Scientist: A loop glutamate, the second of an adjacent pair, meets both chains of an antibody Fv designed against the sulfur reduction protein DsrE.

The target is: MILFILNNQPYDGSDKTYNALRLIKNVHQKGEEVNVFLMSDAVDLAREATQKPDFYDYDLVAMLKALYDDGADLKVCGTCMARCGINKNQPYFSDDVKGTMDILGDWTIAATKVVTF

The starting design is: VH: EVKLVESGPELKKPGETVKISCKASGFTFTRSASNWVKQAPGKGLKWMGWIDVGTGKPTYADDFKGRFAFSLETSASTAYLQINNLKNEDTATYFCARGKGRRSPLDYWGQGTTLTVSS VL: DIVMTQAPATLSVTPGDRVSLSCRASQSIYNYLYWYQQKSHESPRLLLKYIFLPVSGIPSRFSGSGSGSDFTLTINSVEPEDVGMYYCQNYKNGRFTFGGGTKLEIK

The predicted pose of the binder on its target:
């Protein structure tokens, strides 16, 4: 299994999230099991309400959703989801995407490779 | 919902051929590996091999080279196990099972197809 | 090829017991070690992957440990529904190999 840890806010003016999702897709298409853990500002990537800005060419939320629907294991840092206070009730892809540091630790130990963006 | 549905029980005589089907739904079939597992009555699980659904290339365990053939009907999301020149020792339950990747464990299993080979 | 040896062949226990099921590989393996449960007249189900990582829906009483060639499935407090066969499985060099299984039964 290959673990991807994403930290950057989607649509932050960089290509970091786009490049992460491209690599994850490519690795998944090559037949590897992929696990994706969203931390810090990257937690917005799994939120259904996150919208592509008009100036951006790629729907990053849709790209992650496609990987999730194709069987990638996705977890979102629970502490990071809660830290903004007001966004606690924002819908995510599924109720079972909530992740913990214990889950991340287990995934890190089990992974053959860990890649961070 | 991920589902693997196998064809019904088979009763055969030695020397005949059987073809067991495994229909997949609820996942991207072309991004998976279809595995076949034999369980003789009262015995343990024996991995027979797998077929890469994306490439159509089979891999057979050593004991299953020759009379055994894996195939696909990708348009129907279906994998097949064919056993030629049936022998009494082919009497078993045959499971299809899915792996998420080439090295991944078998996370979803069919219900099993019971094959009886007797004179 | 790798031979996977499970012990004991049968384990008779009382509900609430802590039990350990052994799986040994004929040579050292990486972390491609998986555990399955098969109840009577059912298909196998995946319990643990990569030695210790539980799949969704598996009770927390199941845990995995080990490295190299020696691996253990532990059930911290056995429940009556845990009766069945337990198989380890390894992946190496394009091939999967199951162990012979351990039967767990209630006294």
């Amino acid at each position: 299994m290959i673990l991807f840890i994403l930290n950057n806010q989607p649509y932050d003016g960089s290509d970091k999230t786009y490049n992460a999702l491209r690599l994850i897709k490519n690795v998944h298409q090559k037949g590897e099991e992929v696990n994706v853990f969203l931390m810090s500002d990257a937690v917005d990537l799994a939120r259904e309400a996150t919208q592509k800005p008009d100036f951006y060419d790629y729907d990053l939320v849709a790209m992650l959703k496609a990987l999730y629907d194709d069987g990638a294991d996705l977890k979102v840092c629970g502490t990071c989801m809660a830290r903004c206070g007001i966004n606690k009730n924002q819908p995510y892809f599924s109720d079972d995407v909530k992740g913990t540091m214990d889950i991340l630790g287990d995934w890190t130990i089990a992974a053959t490779k860990v890649v961070t963006f | 919902e991920v589902k693997l549905v196998e064809s019904g029980p088979e009763l055969k005589k030695p020397g005949e051929t059987v073809k067991i089907s495994c229909k997949a739904s609820g996942f991207t079939f072309t991004r998976s590996a279809s595995n076949w597992v034999k369980q003789a009555p009262g015995k343990g699980l024996k991995w027979m091999g797998w077929i890469d659904v994306g490439t159509g290339k089979p891999t057979y365990a050593d004991d299953f080279k020759g009379r055994f053939a894996f195939s696909l009907e990708t348009s129907a999301s279906t994998a097949y196990l064919q056993i030629n020149n049936l022998k009494n020792e082919d009497t078993a339950t045959y499971f299809c099972a899915r792996g998420k990747g080439r090295r991944s464990p078998l996370d979803y299993w069919g219900q099993g197809t019971t094959l009886t080979v007797s004179s | 090829d790798i031979v996977m040896t499970q012990a004991p062949a049968t384990l008779s226990v009382t509900p609430g017991d802590r039990v350990s099921l052994s799986c040994r590989a004929s040579q050292s393996i990486y972390n491609y070690l998986y555990w399955y449960q098969q109840k009577s007249h059912e298909s196998p189900r995946l319990l643990l992957k990569y030695i210790f990582l539980p799949v969704s829906g598996i009770p927390s009483r199941f845990s995995g440990s080990g490295s190299g060639s020696d691996f253990t499935l532990t059930i911290n407090s056995v429940e009556p529904e845990d009766v069945g066969m337990y198989y380890c499985q390894n992946y190496k060099n394009g091939r999967f190999t199951f162990g012979g299984g351990t039967k767990l039964e209630i006294k």

Numbering runs sequentially along each chain. H: and L: mark the binder's heavy and light chains, and target residues have no prefix.

Colleague: That glutamate is Glu33. Every structure and outcome here is computed, so treat them as plausible predictions that no measurement has checked.

Scientist: If we swap in H:Gly101Ala, in CDR-H3, does the binder hold on any differently?

Colleague: Yes, it is predicted to hold better, and becomes the working design. Glycine only grazes Gly31, while alanine also brushes His28, Glu32 and Glu33. H:Phe29 gains packing against His28 and Asp70, though H:Arg31 loses its Asp70 salt bridge and the loop's hydrogen bonds rearrange. The methyl may fill a small space or steady the backbone.

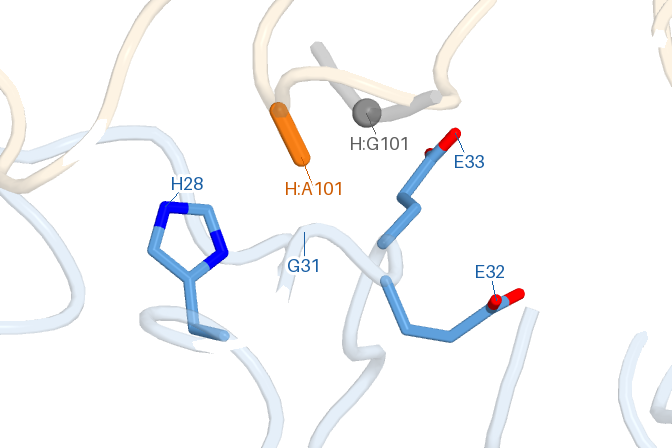
H:Gly101Ala beside His28, Gly31, Glu32 and Glu33, with the old side chain gray, the new one orange and target residues blue. Here and below, any dashes link polar atoms that lie close in one sampled model; the description keeps to bonds found in a majority of the models.

Scientist: Does H:Arg103Lys, in the same loop, bind more tightly than the working design?

Colleague: No, predicted binding is essentially unchanged, so arginine stays. Lysine keeps the Glu32 salt bridge and the Gly31 contacts, suggesting either positive side chain serves. The hydrogen bond to the Lys30 backbone and the H:Phe29 packing disappear at little apparent cost.

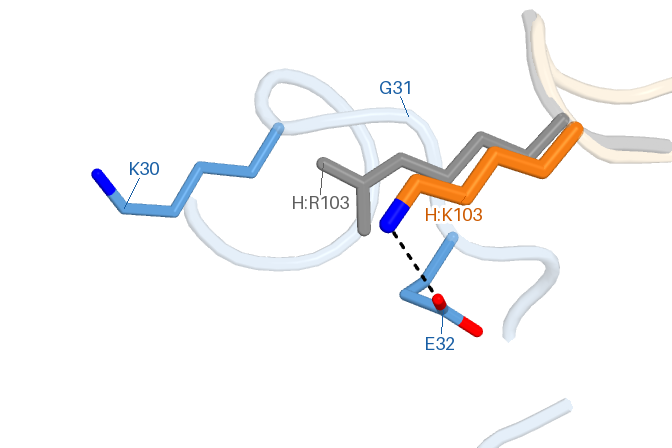
H:Arg103Lys with Lys30, Gly31 and Glu32.

Scientist: Is it correct that H:Phe29Gly + H:Arg103Pro outperforms the working design?

Colleague: No, it is predicted to underperform badly and is dropped. The variant cannot be placed reliably on the target. Glycine removes the CDR-H1 ring that lies against His28 and Asp70, while proline removes the charge facing Glu32 and constrains the backbone. Either could be responsible.

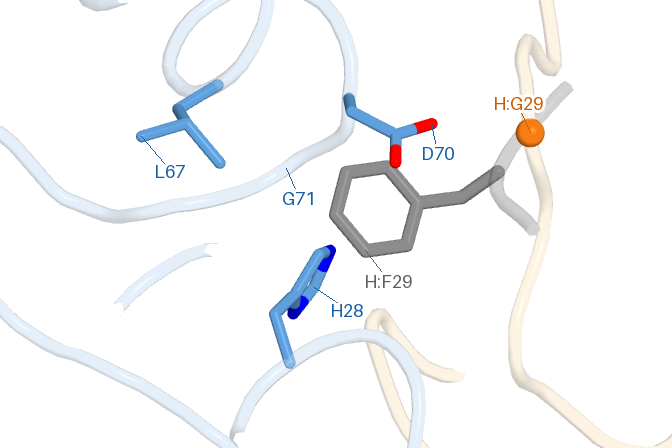
H:Phe29Gly with His28, Leu67, Asp70 and Gly71.

Scientist: Up, down or flat: binding after L:Tyr32Asn, in CDR-L1?

Colleague: Flat, as modelled, and tyrosine stays. Its hydrogen bond to Glu32 goes, and the shorter asparagine finds no lasting partner. New packing of H:Lys100 against Asp73 and H:Ala101 against Glu33 may compensate.

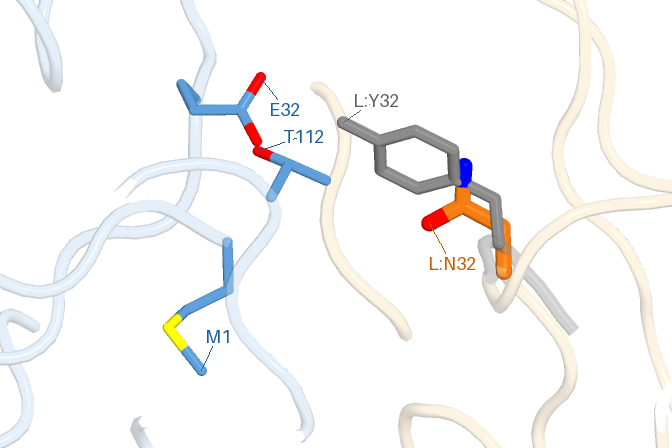
L:Tyr32Asn with Met1, Glu32 and Thr112.

Scientist: What happens to affinity with H:Arg31Ser + L:Tyr50Val?

Colleague: Predicted affinity falls sharply, with no dependable bound arrangement, so neither is kept. In the working design, the CDR-H1 arginine rests against Gln29, and the CDR-L2 tyrosine covers Met1 and Glu33 and hydrogen-bonds to the latter. The smaller replacements probably lack that reach, but their effects cannot be separated.

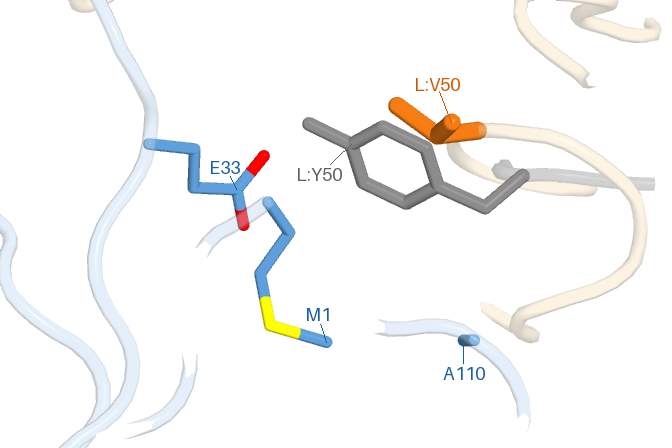
L:Tyr50Val, laid onto the earlier design's pose, with Met1, Glu33 and Ala110.

Scientist: Tell me whether binding rises after L:Tyr30Lys + L:Leu53Phe.

Colleague: No, it is expected to fall steeply, and the pair is discarded. Beforehand, the CDR-L1 tyrosine touches Thr112, and the CDR-L2 leucine fits against Asp106 and Ala110 on a helix. A rigid phenyl ring might crowd that helix, but no trustworthy complex emerges to show which substitution hurts.

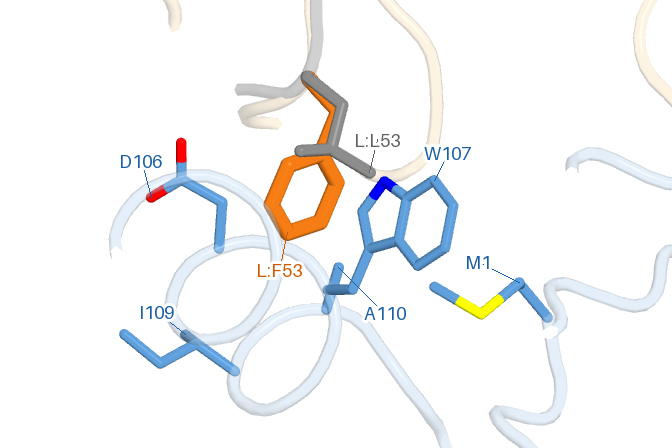
L:Leu53Phe, laid onto the earlier design's pose, with Asp106, Trp107, Ile109 and Ala110.

Scientist: Does H:Arg31Tyr change the binder's hold?

Colleague: Yes, the predicted hold improves, making this the working design. Arginine only leans on Gln29, whereas tyrosine also hydrogen-bonds to it and packs against His28. A ring with a polar tip seems to suit this helix. Nearby, H:Phe29 leaves His28 and joins H:Lys100 against Gly71, and H:Thr30 gains a backbone hydrogen bond to Asp70.

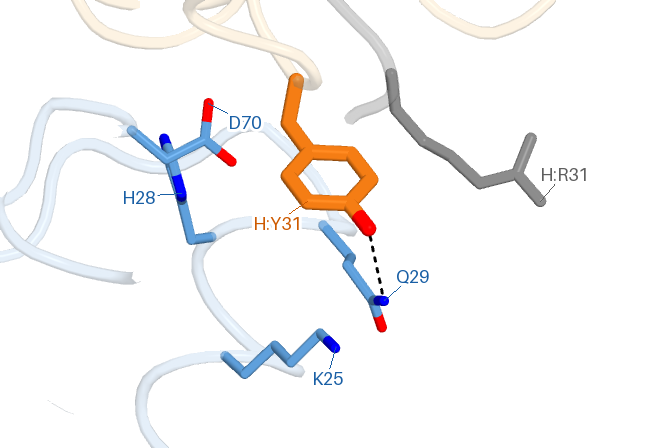
H:Arg31Tyr with Lys25, His28, Gln29 and Asp70.

Scientist: Does H:Phe29Tyr bind more tightly than that?

Colleague: No, computed binding is about the same, so phenylalanine remains. Both rings lie against Asp70 and Gly71, the backbone hydrogen bond to Asp70 persists, and the added hydroxyl finds no target partner.

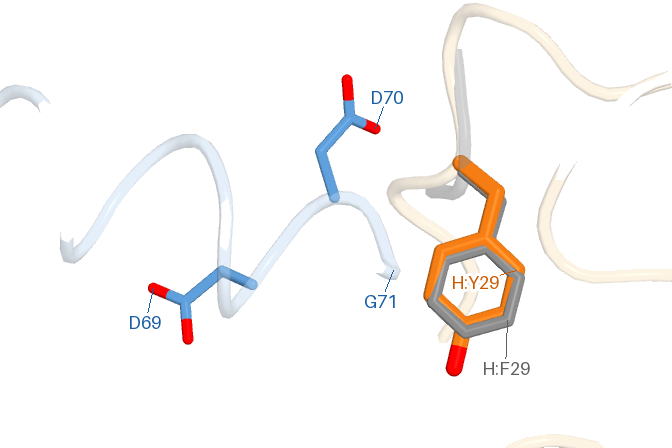
H:Phe29Tyr with Asp69, Asp70 and Gly71.

Scientist: Is it fair to say H:Arg102Leu, in CDR-H3, outperforms the working design?

Colleague: No, it underperforms in the prediction, and arginine stays. Leucine still packs against Gly31 and gains a backbone hydrogen bond there, but loses arginine's bonds to the Gln29 and Lys30 backbones. Carbonyls at this helix end probably favor a side chain that donates hydrogen bonds. CDR-H1 also loses some contact with Asp70 and Gly71.

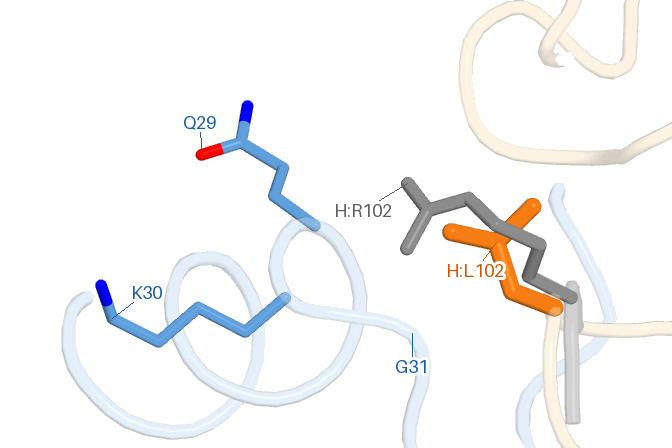
H:Arg102Leu with Gln29, Lys30 and Gly31.

Scientist: Up, down or flat after H:Ser104Ala + L:Tyr30Glu?

Colleague: Up, by prediction, and both enter the working design. The CDR-H3 serine only skims Glu33, whereas alanine packs against it, perhaps suiting the glutamate's hydrocarbon stem. L:Glu30 gives up tyrosine's Thr112 contact without a steady replacement. Neither substitution can be credited alone.

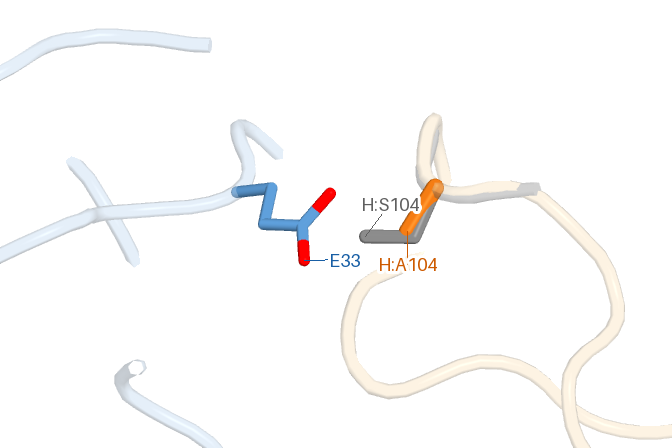
H:Ser104Ala with Glu33.

Scientist: What happens to affinity when L:Val55Leu enters CDR-L2?

Colleague: Modelled affinity holds steady, and valine is retained. Neither side chain makes lasting contact with the target, which probably explains the indifference.

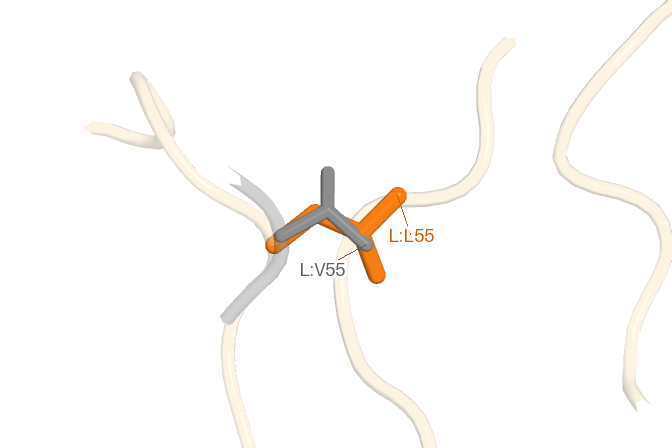
L:Val55Leu, with no target residue near enough to draw.

Scientist: Does binding rise after H:Ala101His?

Colleague: No, predicted binding drops severely, so alanine stays. Alanine now nestles against Glu33, while the histidine variant has no convincing placement. With alanine beating both glycine and histidine, I infer room for a methyl but not a ring.

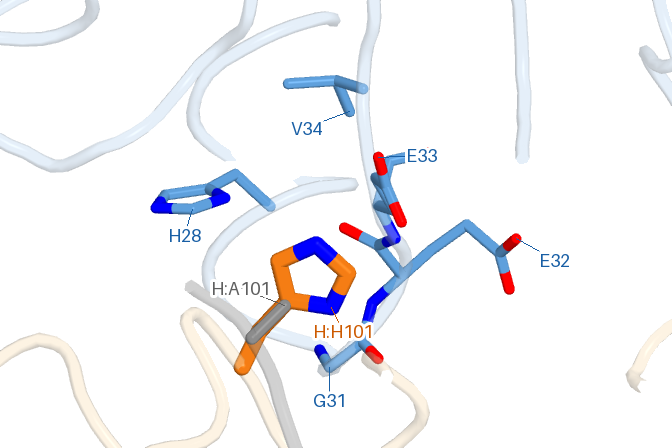
H:Ala101His with His28, Gly31, Glu32, Glu33 and Val34.

Scientist: If we swap in L:Tyr50His, is the hold any different?

Colleague: Yes, it is predicted to lose much of its hold, and tyrosine is kept. Histidine preserves the Met1 packing and Glu33 hydrogen bond but no longer packs against Glu33, so the larger ring may matter. CDR-H1 contacts around Asp70 and Gly71 also rearrange, so the cause may not be purely local.

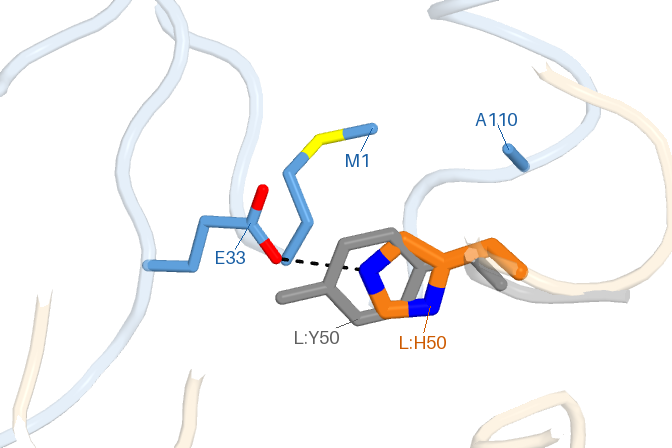
L:Tyr50His with Met1, Glu33 and Ala110.

Scientist: Does H:Arg103Lys + L:Phe52Tyr bind more tightly than the working design?

Colleague: No, predicted binding is weaker, and neither is adopted. Lysine matches arginine's contacts with Gly31 and Glu32. The new CDR-L2 tyrosine stays against Ile109 and Ala110 but trades Asp106 packing for a hydrogen bond to the Ala110 backbone, and CDR-H1 loosens. Lysine's earlier neutrality casts suspicion on tyrosine, though that comparison involves a different background.

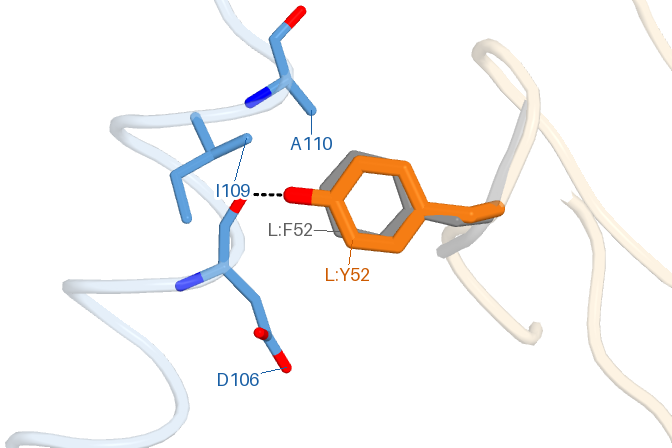
L:Phe52Tyr with Asp106, Ile109 and Ala110.

Scientist: Which design comes out best overall?

Colleague: The one carrying H:Arg31Tyr + H:Gly101Ala + H:Ser104Ala + L:Tyr30Glu, predicted to bind far better than the start.

Its sequence is: VH: EVKLVESGPELKKPGETVKISCKASGFTFTYSASNWVKQAPGKGLKWMGWIDVGTGKPTYADDFKGRFAFSLETSASTAYLQINNLKNEDTATYFCARGKARRAPLDYWGQGTTLTVSS VL: DIVMTQAPATLSVTPGDRVSLSCRASQSIENYLYWYQQKSHESPRLLLKYIFLPVSGIPSRFSGSGSGSDFTLTINSVEPEDVGMYYCQNYKNGRFTFGGGTKLEIK

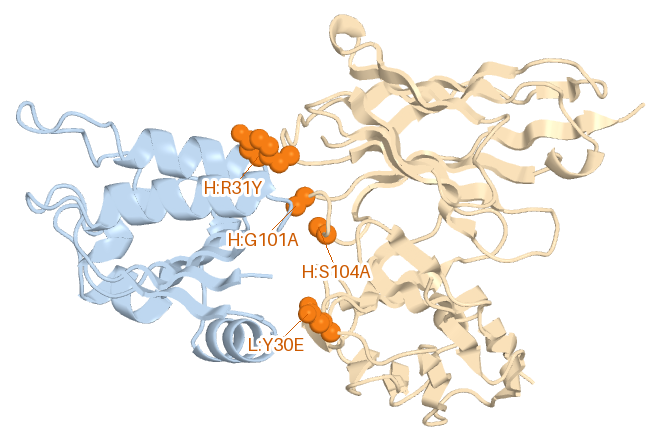
The final complex, with the target pale blue, the binder pale orange and side chains that differ from the start as orange spheres.

Scientist: So what does this target want from a binder?

Colleague: The predictions favor close packing around Glu33, with alanine at H:101 and tyrosine at L:50. Alanine at H:104 joins them, though its support comes only alongside L:Glu30. Positive side chains meet the acids: H:Arg103 at Glu32, H:Lys100 at Asp73, and framework L:Lys49 at Glu33 and Asp73, although those lysines are never varied.

Around that center, they favor tyrosine at H:31 against His28 and Gln29, a donor such as arginine at H:102, and phenylalanine or tyrosine at H:29. Hydrophobic L:Phe52 and L:Leu53 cover the helix from Asp106 to Ala110. They argue against bulk at H:101, leucine at H:102 and a smaller side chain at L:50.